# A nanobody against the phosphocarrier protein HPr

Our target is HPr from Eubacteriales, a small protein that relays phosphate in bacterial sugar uptake. The site is mostly helical, with one stretch centred on an arginine, a hydrophobic patch nearby, and a loop at the edge.

The target sequence is: MRQFDYVIKDPEGLHARPAGLLVQCAKECTSKISISTSQASADAKKLFKVMGLGVASGEKFTVTVEGKDEAVDSDKIRAFLEANL

The starting nanobody is: QVQLQESGGGLVQPGGSLRLSCAASGSDVSTNDVGWYRQAPGKQREPVAISLLFMPIQYAEPVKGRFTISRDNAQNKVYLQMNSLKPEDTAVYYCWLYDIAARKRSWGQGTQVTVSS

Computed backbone of the complex, before any changes:
């Protein structure tokens, strides 16, 4: 299992566009990927669940990656977030 | 300034159909993200259909197979075709647009849909 935190920089938070891009990236991975806040957790491959987390600008969320490819997939998701969110 | 105006709402019997329309100005439907949300009395606003540019259209589970989002780029409009309507579809329906270049989301004022016998 790999786990890391990320603070979203988008001024509208984790809304439909950035959530959709993240979901697309996660669907390229073989690992089970989840996004968690203090209030809820969502499968990172499900757009409406990710949007339903309600992550606001400047809020922290936790990414959890589990699978045989978890190291590569974790690095991919983190790099994506840093470059796009 | 982006402006969105919904129309096409109304009262319909269960099993009926409605087509909602959203006229956009100040931003192009063809090059941006668009969608529909709804808010039932006493509930939070929820997504219904989301069309992100260059991505597969996503529908909420309760409306899959019944609702269809589409774009009219020539008239700069977004549509929501709603078929096989149920009482639980009763809500105010909101169009939204995300201008990708401006990084700004805009909402319409909403149109009431009421499904009741």
């Amino acid at each position: 299992m790999r786990q890391f935190d990320y603070v979203i920089k988008d001024p509208e938070g984790l809304h439909a566009r950035p959530a959709g891009l993240l979901v697309q990236c996660a669907k390229e991975c073989t690992s089970k990927i989840s996004i968690s806040t203090s209030q809820a957790s969502a499968d990172a491959k499900k757009l409406f669940k990710v949007m339903g987390l309600g992550v606001a600008s400047g809020e922290k969320f936790t990414v959890t990656v589990e699978g045989k490819d978890e190291a590569v997939d974790s690095d991919k998701i983190r790099a994506f977030l840093e470059a796009n969110l | 300034q982006v402006q969105l105006q919904e129309s096409g709402g109304g009262l319909v019997q269960p099993g009926g159909s409605l087509r909602l329309s959203c006229a956009a100005s100040g931003s192009d439907v063809s090059t941006n993200d668009v969608g529909w949300y709804r808010q039932a009395p006493g509930k939070q606003r929820e997504p219904v259909a989301i069309s992100l540019l260059f991505m597969p259209i996503q529908y909420a589970e309760p409306v899959k197979g019944r609702f269809t989002i589409s774009r009219d780029n020539a008239q700069n409009k977004v549509y929501l075709q709603m078929n096989s309507l149920k009482p639980e579809d009763t809500a105010v329906y909101y169009c939204w647009l995300y201008d990708i270049a401006a990084r700004k989301r805009s909402w319409g004022q909403g149109t009431q849909v009421t499904v009741s016998s």

Residues are numbered sequentially along each chain, without an antibody numbering scheme. The structures and binding outcomes are all computational estimates, and none has been measured.

In the starting model, the target's Arg17 is surrounded by the binder's Asp33, Leu52, Tyr98 and Ile100. The target's Leu47, Phe48 and Met51 meet CDR2 and the neighbouring framework, while its Gly20 and Leu21 lie under the binder's Met55. At the edge, the binder's Arg105 pairs with the target's Glu12. Each candidate changes the running best, initially this starting design, and is compared with it.

## Around the target's Arg17

We begin with aspartate 33 to lysine, tyrosine 59 to phenylalanine and tyrosine 98 to histidine. Together they are expected to reduce affinity sharply, and no reliable complex emerges. Asp33, in CDR1, forms a salt bridge with the target's Arg17, so lysine would put like charges together. Tyr98, in CDR3, lies against the target's His15 and Arg17, while Tyr59, in CDR2, only grazes its Phe48. The charge reversal is a natural suspect, but the changes cannot be separated.

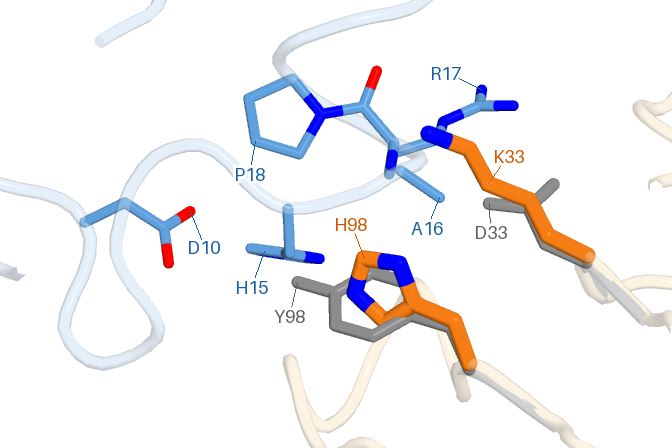
Aspartate 33 to lysine and tyrosine 98 to histidine, overlaid on the earlier pose near the target's His15 and Arg17, with old side chains gray, new ones orange and target residues blue. These views use one predicted model apiece and draw its polar contacts as dashes; the description keeps to bonds found in a majority of the models.

Now take aspartate 33 to tyrosine alone. This candidate is far inferior by the score, and its placement is uncertain. An aromatic ring can stack on arginine, but it is bulkier than aspartate and lacks the negative charge. We can infer that the position beside the target's Arg17 suits a small, acidic side chain.

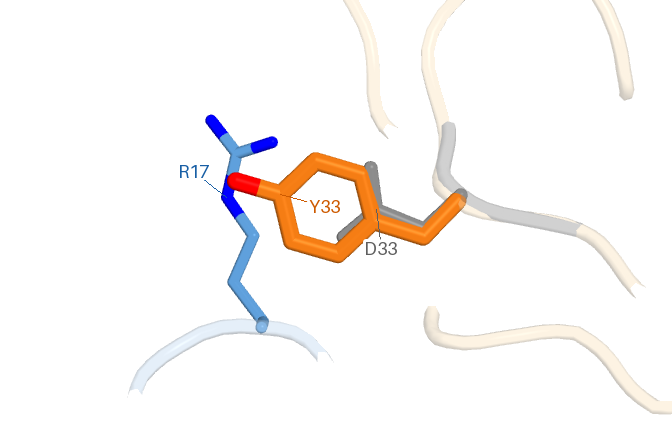
Aspartate 33 to tyrosine, overlaid on the earlier pose beside the target's Arg17.

The next candidate combines asparagine 32 to serine, isoleucine 100 to valine and alanine 101 to serine. Predicted affinity hardly moves. Positions 32 and 101 have no consistent contact with the target before or after. Valine, one carbon shorter than isoleucine, keeps only a light touch on the target's Arg17, which suggests that close packing from position 100 is dispensable. We keep the starting design.

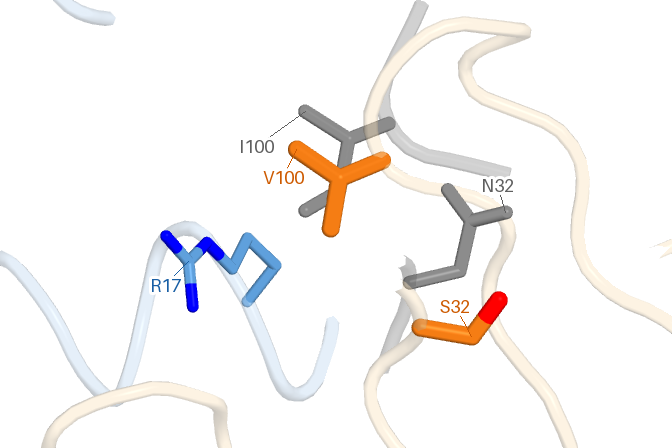
Isoleucine 100 to valine and asparagine 32 to serine, with the target's Arg17.

Tyrosine 98 to isoleucine, on its own, is expected to reduce affinity greatly. Tyrosine offers a broad, flat face to the target's His15 and Arg17, both of which have flat side-chain groups. With branched isoleucine, the model finds no dependable binding mode. Hydrophobicity alone seems insufficient here, and tyrosine's shape or hydroxyl probably matters.

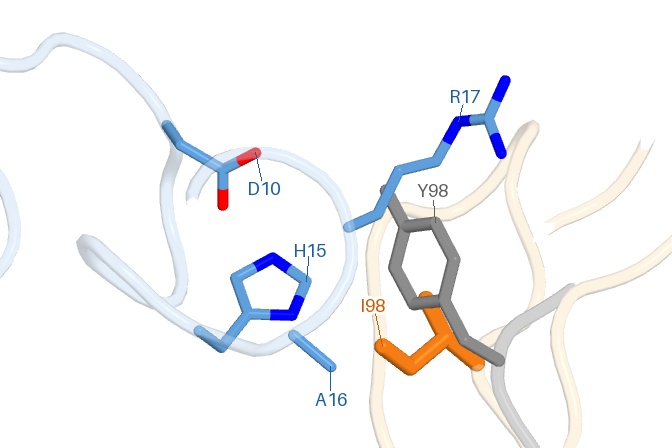
Tyrosine 98 to isoleucine, near the target's His15, Ala16 and Arg17.

## CDR2 along the target's helix

Leucine 52 to aspartate is inferior by the score. Leucine rests on the target's Ala16 and Arg17, whereas the aspartate version cannot be placed with confidence. An acid near an arginine may sound attractive, but alanine's methyl group and arginine's carbon stem are nonpolar. Burying a charge against them probably costs more than it returns.

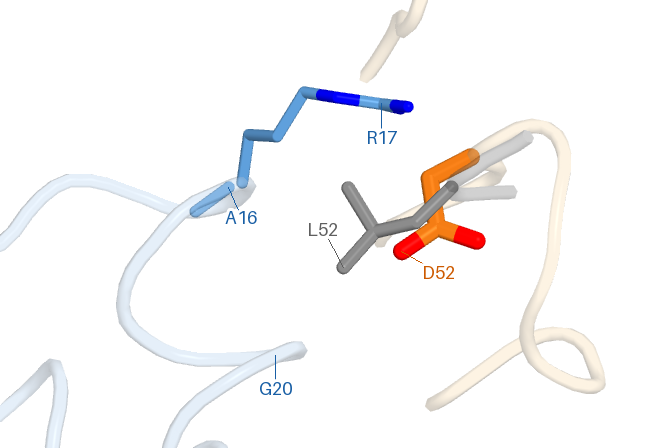
Leucine 52 to aspartate, with the target's Ala16, Arg17 and Gly20.

What about leucine 52 to glutamine with methionine 55 to tryptophan? The pair is expected to reduce affinity substantially, and the docking is unreliable. Glutamine brings a polar amide to the target's Ala16 and Arg17. Tryptophan puts a rigid double ring where flexible methionine covers the target's Gly20 and Leu21. Either could disturb the fit.

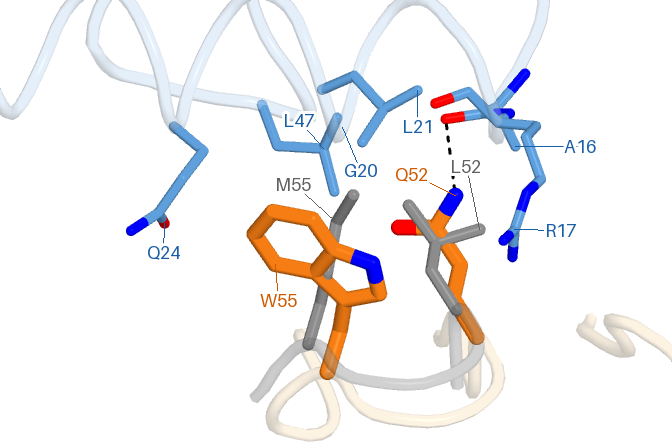
Methionine 55 to tryptophan and leucine 52 to glutamine, with the target's Ala16, Arg17, Gly20, Leu21 and Gln24.

Next comes phenylalanine 54 to glycine, which is expected to enhance affinity. The phenylalanine has no lasting contact with the target, and glycine only brushes the target's Gln24, so contacts explain little. Glycine may let the CDR2 turn adopt a more comfortable backbone shape, or it may help simply by removing an unused ring. This candidate becomes the running best.

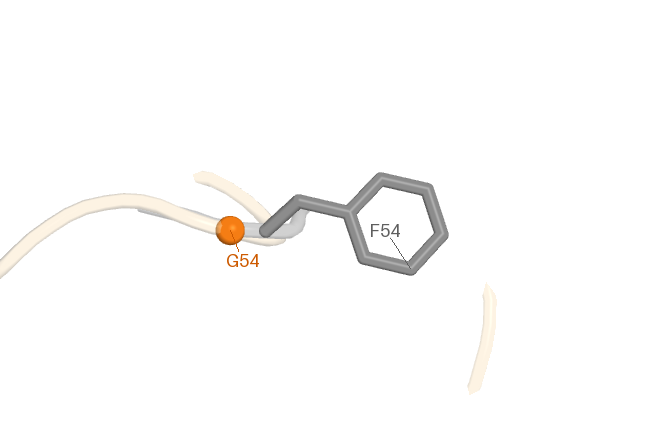
Phenylalanine 54 to glycine, with no target residue near enough to be drawn.

Next door, leucine 53 to valine is about level by the score. Both residues make a backbone hydrogen bond to the target's Arg17. Such a bond needs no particular side chain, which plausibly explains the tolerance. The running best keeps its leucine.

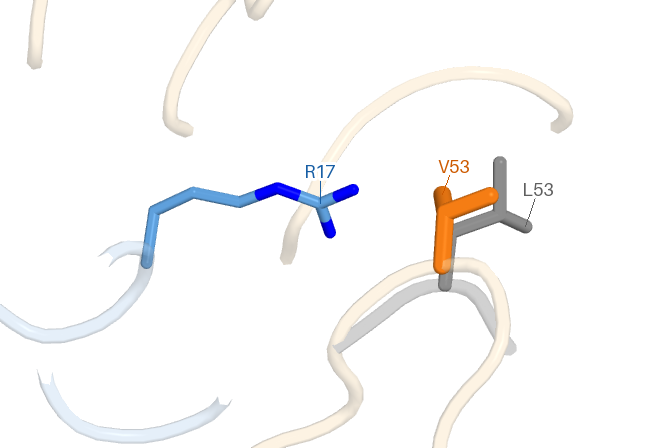
Leucine 53 to valine, beside the target's Arg17.

## The loops flanking Arg17

This candidate makes three changes: aspartate 33 to tryptophan, glycine 54 to methionine and tyrosine 98 to threonine. It is far inferior by the score, with no trustworthy pose. It gives up the salt bridge to the target's Arg17, the glycine in the turn, and the ring against the target's His15 and Arg17. Single changes have shown that each position matters, so we cannot apportion the loss.

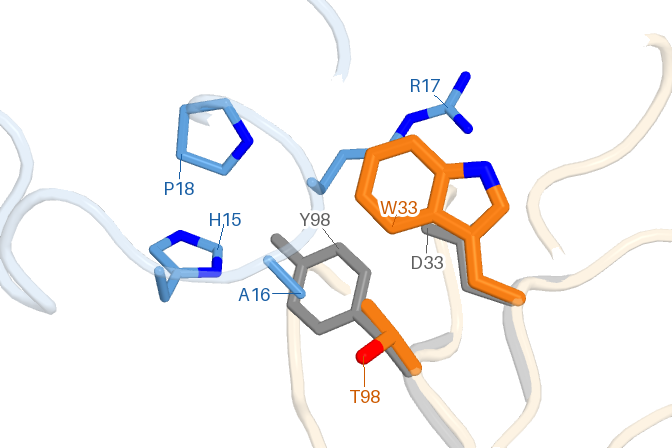
Aspartate 33 to tryptophan and tyrosine 98 to threonine, overlaid on the earlier pose near the target's His15 and Arg17.

Now consider aspartate 33 to glutamate, leucine 53 to isoleucine and isoleucine 100 to valine. Predicted affinity falls steeply, and the complex is poorly defined. All three are conservative changes at residues touching the target's Arg17. Valine 100 was tolerated earlier, as was a branched residue at 53, so suspicion falls on glutamate. It keeps the charge, but its extra carbon may misplace the salt bridge. That remains an inference, since glutamate is not tried alone.

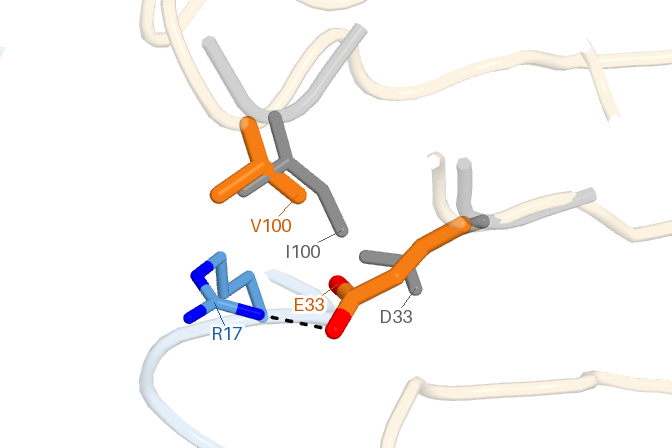
Aspartate 33 to glutamate and isoleucine 100 to valine, around the target's Arg17.

## From CDR2 toward the target's Phe48

Leucine 52 to lysine with tyrosine 59 to proline is expected to reduce affinity markedly. The model cannot settle on a complex. Lysine brings a positive charge to the spot where leucine meets the target's Ala16 and Arg17. Proline replaces a residue that only skims the target's Phe48, but it could distort the strand carrying the binder's Gln58 and Ala60, which both lean on that ring. Either change could be responsible.

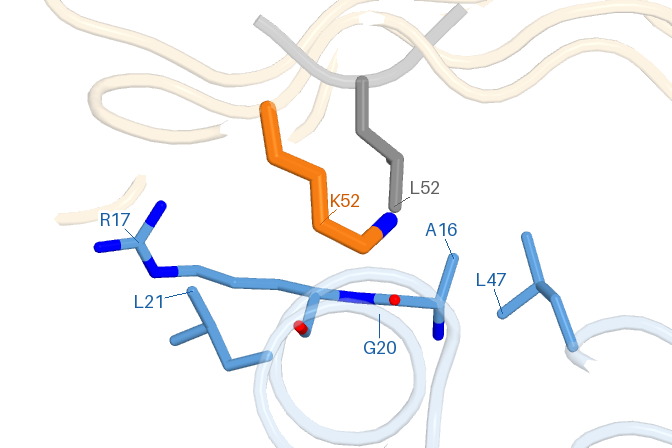
Leucine 52 to lysine, near the target's Ala16, Arg17 and Gly20.

Tyrosine 59 to threonine leaves predicted affinity essentially unchanged. Both side chains make only glancing contact with the target's Phe48, and threonine is generally comfortable in a strand. The aromatic ring appears unnecessary here, though the running best stays as it is.

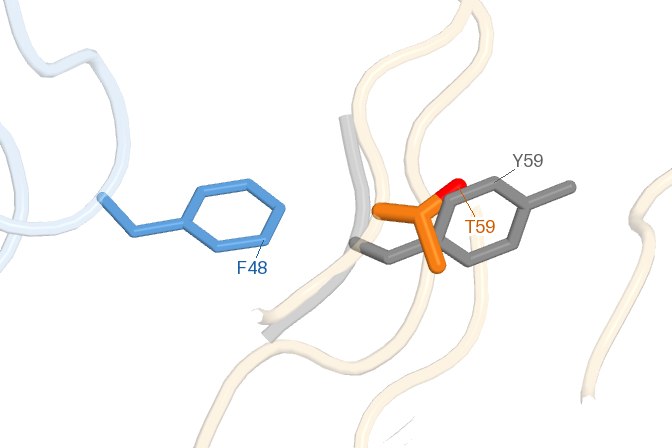
Tyrosine 59 to threonine, next to the target's Phe48.

## CDR3 and the rim of the site

Here we have leucine 53 to aspartate, tryptophan 96 to valine and isoleucine 100 to tryptophan. The candidate is inferior by the score. Aspartate retains the backbone hydrogen bond to the target's Arg17, and the new Trp100 still lies against that arginine. Val96, however, loses the contact tryptophan made with the target's Ala16. Elsewhere, the binder's Pro47, Ile50 and Met55 gain contacts with the target's Met51, Ala16 and Gln24, respectively, without rescuing the result. Losing the large ring at 96 is a plausible cause, but it is not isolated.

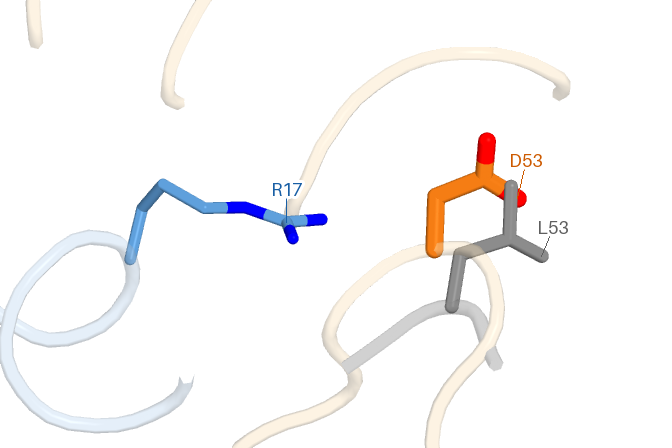
Leucine 53 to aspartate, beside the target's Arg17.

Arginine 103 to tryptophan is expected to reduce affinity. Both residues sit at the fringe of the target's Asp10 and Pro11, and the binder's Pro47 and Ile50 again pick up the target's Met51 and Ala16. The contacts therefore do not explain the decline. Perhaps arginine's charge is useful near this acidic loop even without a close pairing.

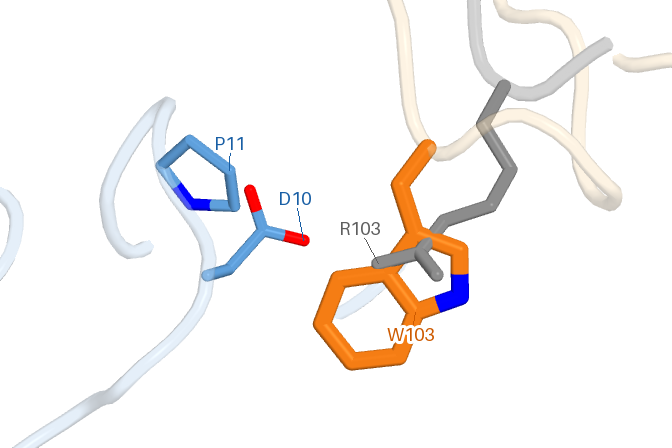
Arginine 103 to tryptophan, with the target's Asp10 and Pro11.

Methionine 55 to leucine, together with arginine 105 to asparagine, is superior by the score. Leucine keeps the contacts with the target's Gly20 and Leu21 and adds its Gln24. Asparagine gives up the salt bridge to the target's Glu12 and only just reaches it. A compact hydrophobic residue may fit the helix better, and a salt bridge at the rim may be worth little, but neither change earns the credit alone. Both enter the running best.

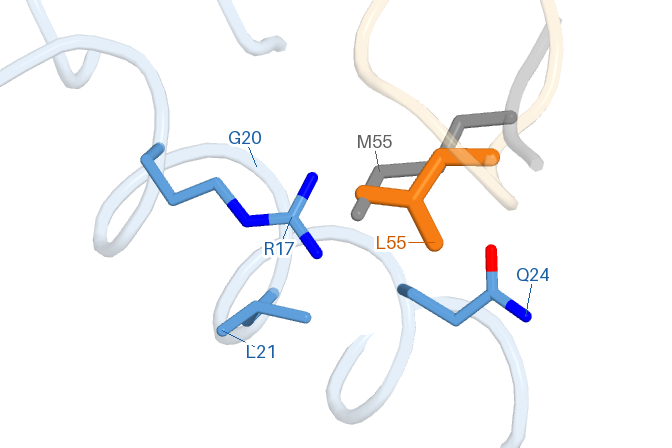
Methionine 55 to leucine, with the target's Arg17, Gly20, Leu21 and Gln24.

We follow with aspartate 33 to glutamine, isoleucine 100 to glutamine and asparagine 105 to lysine. These are expected to reduce affinity severely, and they yield no credible pose. The glutamines replace both an acid and a nonpolar contact at the target's Arg17. Lysine restores a positive charge near the target's Glu12, but any benefit is outweighed. The result fits the earlier pattern at position 33, without proving it responsible.

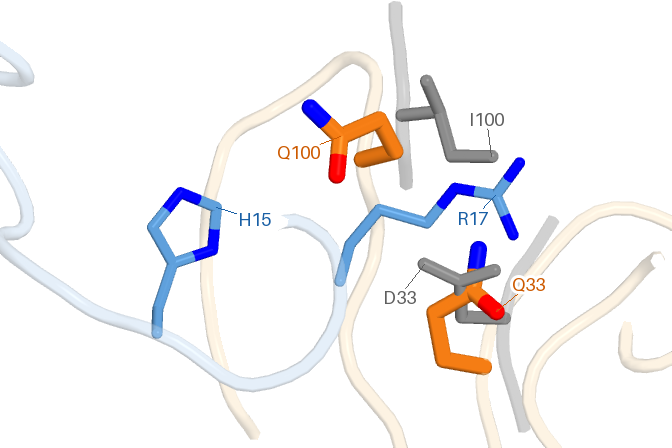
Aspartate 33 to glutamine and isoleucine 100 to glutamine, near the target's His15 and Arg17.

## The hydrophobic patch and its neighbours

Now we try isoleucine 50 to phenylalanine, leucine 55 to asparagine and tyrosine 98 to serine. The candidate is far inferior by the score, and its orientation is unresolved. Ile50, in CDR2, nestles against the target's Phe48 and Met51, where a ring might be crowded. Asparagine puts a polar group by the target's Leu21, and serine removes the ring from its His15. With the sensitive Tyr98 among the changes, we learn little about 50 or 55 individually.

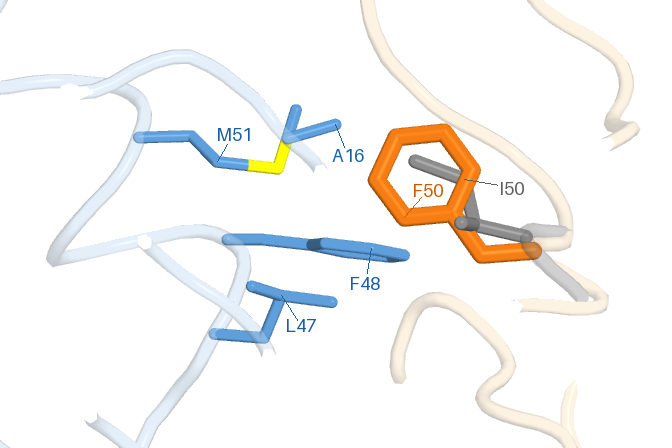
Isoleucine 50 to phenylalanine, overlaid on the earlier pose among the target's Ala16, Leu47, Phe48 and Met51.

Leucine 53 to isoleucine, glutamine 58 to asparagine and alanine 101 to arginine are together expected to enhance affinity. Ile53 preserves the backbone hydrogen bond to the target's Arg17. The shorter Asn58 still rests on the target's Leu47 and Phe48, and Arg101, like the alanine, makes no persistent contact. These unchanged contacts leave the gain unexplained. We do learn that Ile53 can be accommodated, which strengthens the suspicion about glutamate 33. All three changes are carried forward.

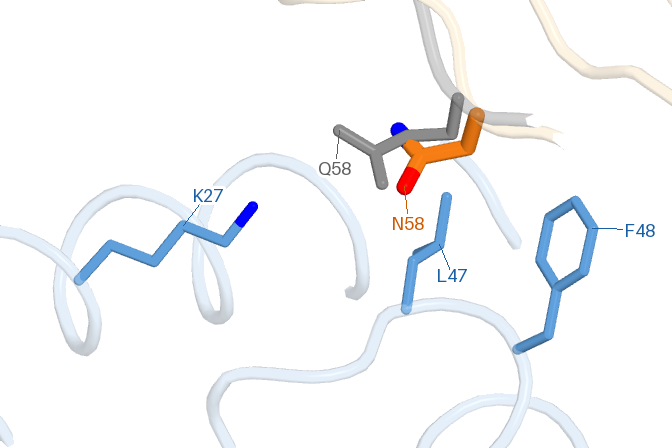
Glutamine 58 to asparagine, with the target's Lys27, Leu47 and Phe48.

## What this target wants

That candidate is the overall best. It is far superior to the start by the score, and its interface is predicted with confidence. It differs from the start at Ile53, Gly54, Leu55, Asn58, Arg101 and Asn105, and in this model Asn105 forms a hydrogen bond with the target's Glu12.

Its sequence is: QVQLQESGGGLVQPGGSLRLSCAASGSDVSTNDVGWYRQAPGKQREPVAISLIGLPINYAEPVKGRFTISRDNAQNKVYLQMNSLKPEDTAVYYCWLYDIRARKNSWGQGTQVTVSS

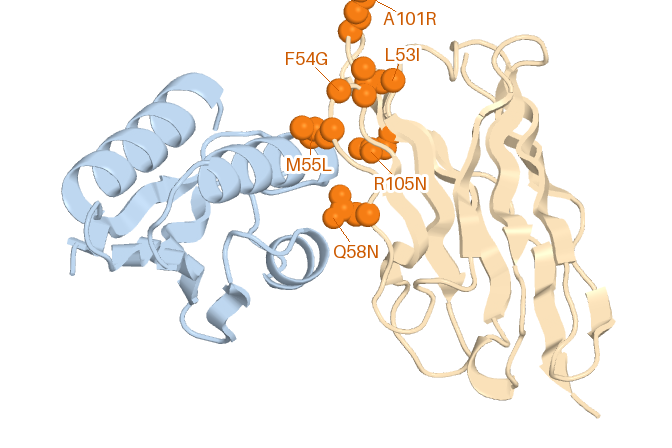
The whole final complex, with the target pale blue, the binder pale orange and the side chains that differ from the start as orange spheres.

Above all, the predictions favor preserving the binder residues around the target's Arg17. That means a short acid at 33, tyrosine at 98, a nonpolar leucine at 52 and a backbone hydrogen bond from 53. Every candidate that replaces Asp33, Leu52 or Tyr98 scores lower.

Around that core, they favor glycine at 54 and, with less direct evidence, leucine at 55 over the target's Gly20, Leu21 and Gln24. The best model also keeps Trp96 against the target's Ala16, and covers the patch around the target's Phe48 with Pro47, Ile50, Asn58 and Ala60. Binder positions 32, 59, 100 and 101 allow some variation, and 105 need not form a salt bridge.

The predictions argue against bulk or loss of the acid at 33, polar or charged groups at 52, smaller side chains at 98, and tryptophan in place of Arg103. They favor keeping the fit around the target's Arg17 intact while refining its surroundings, mainly through CDR2.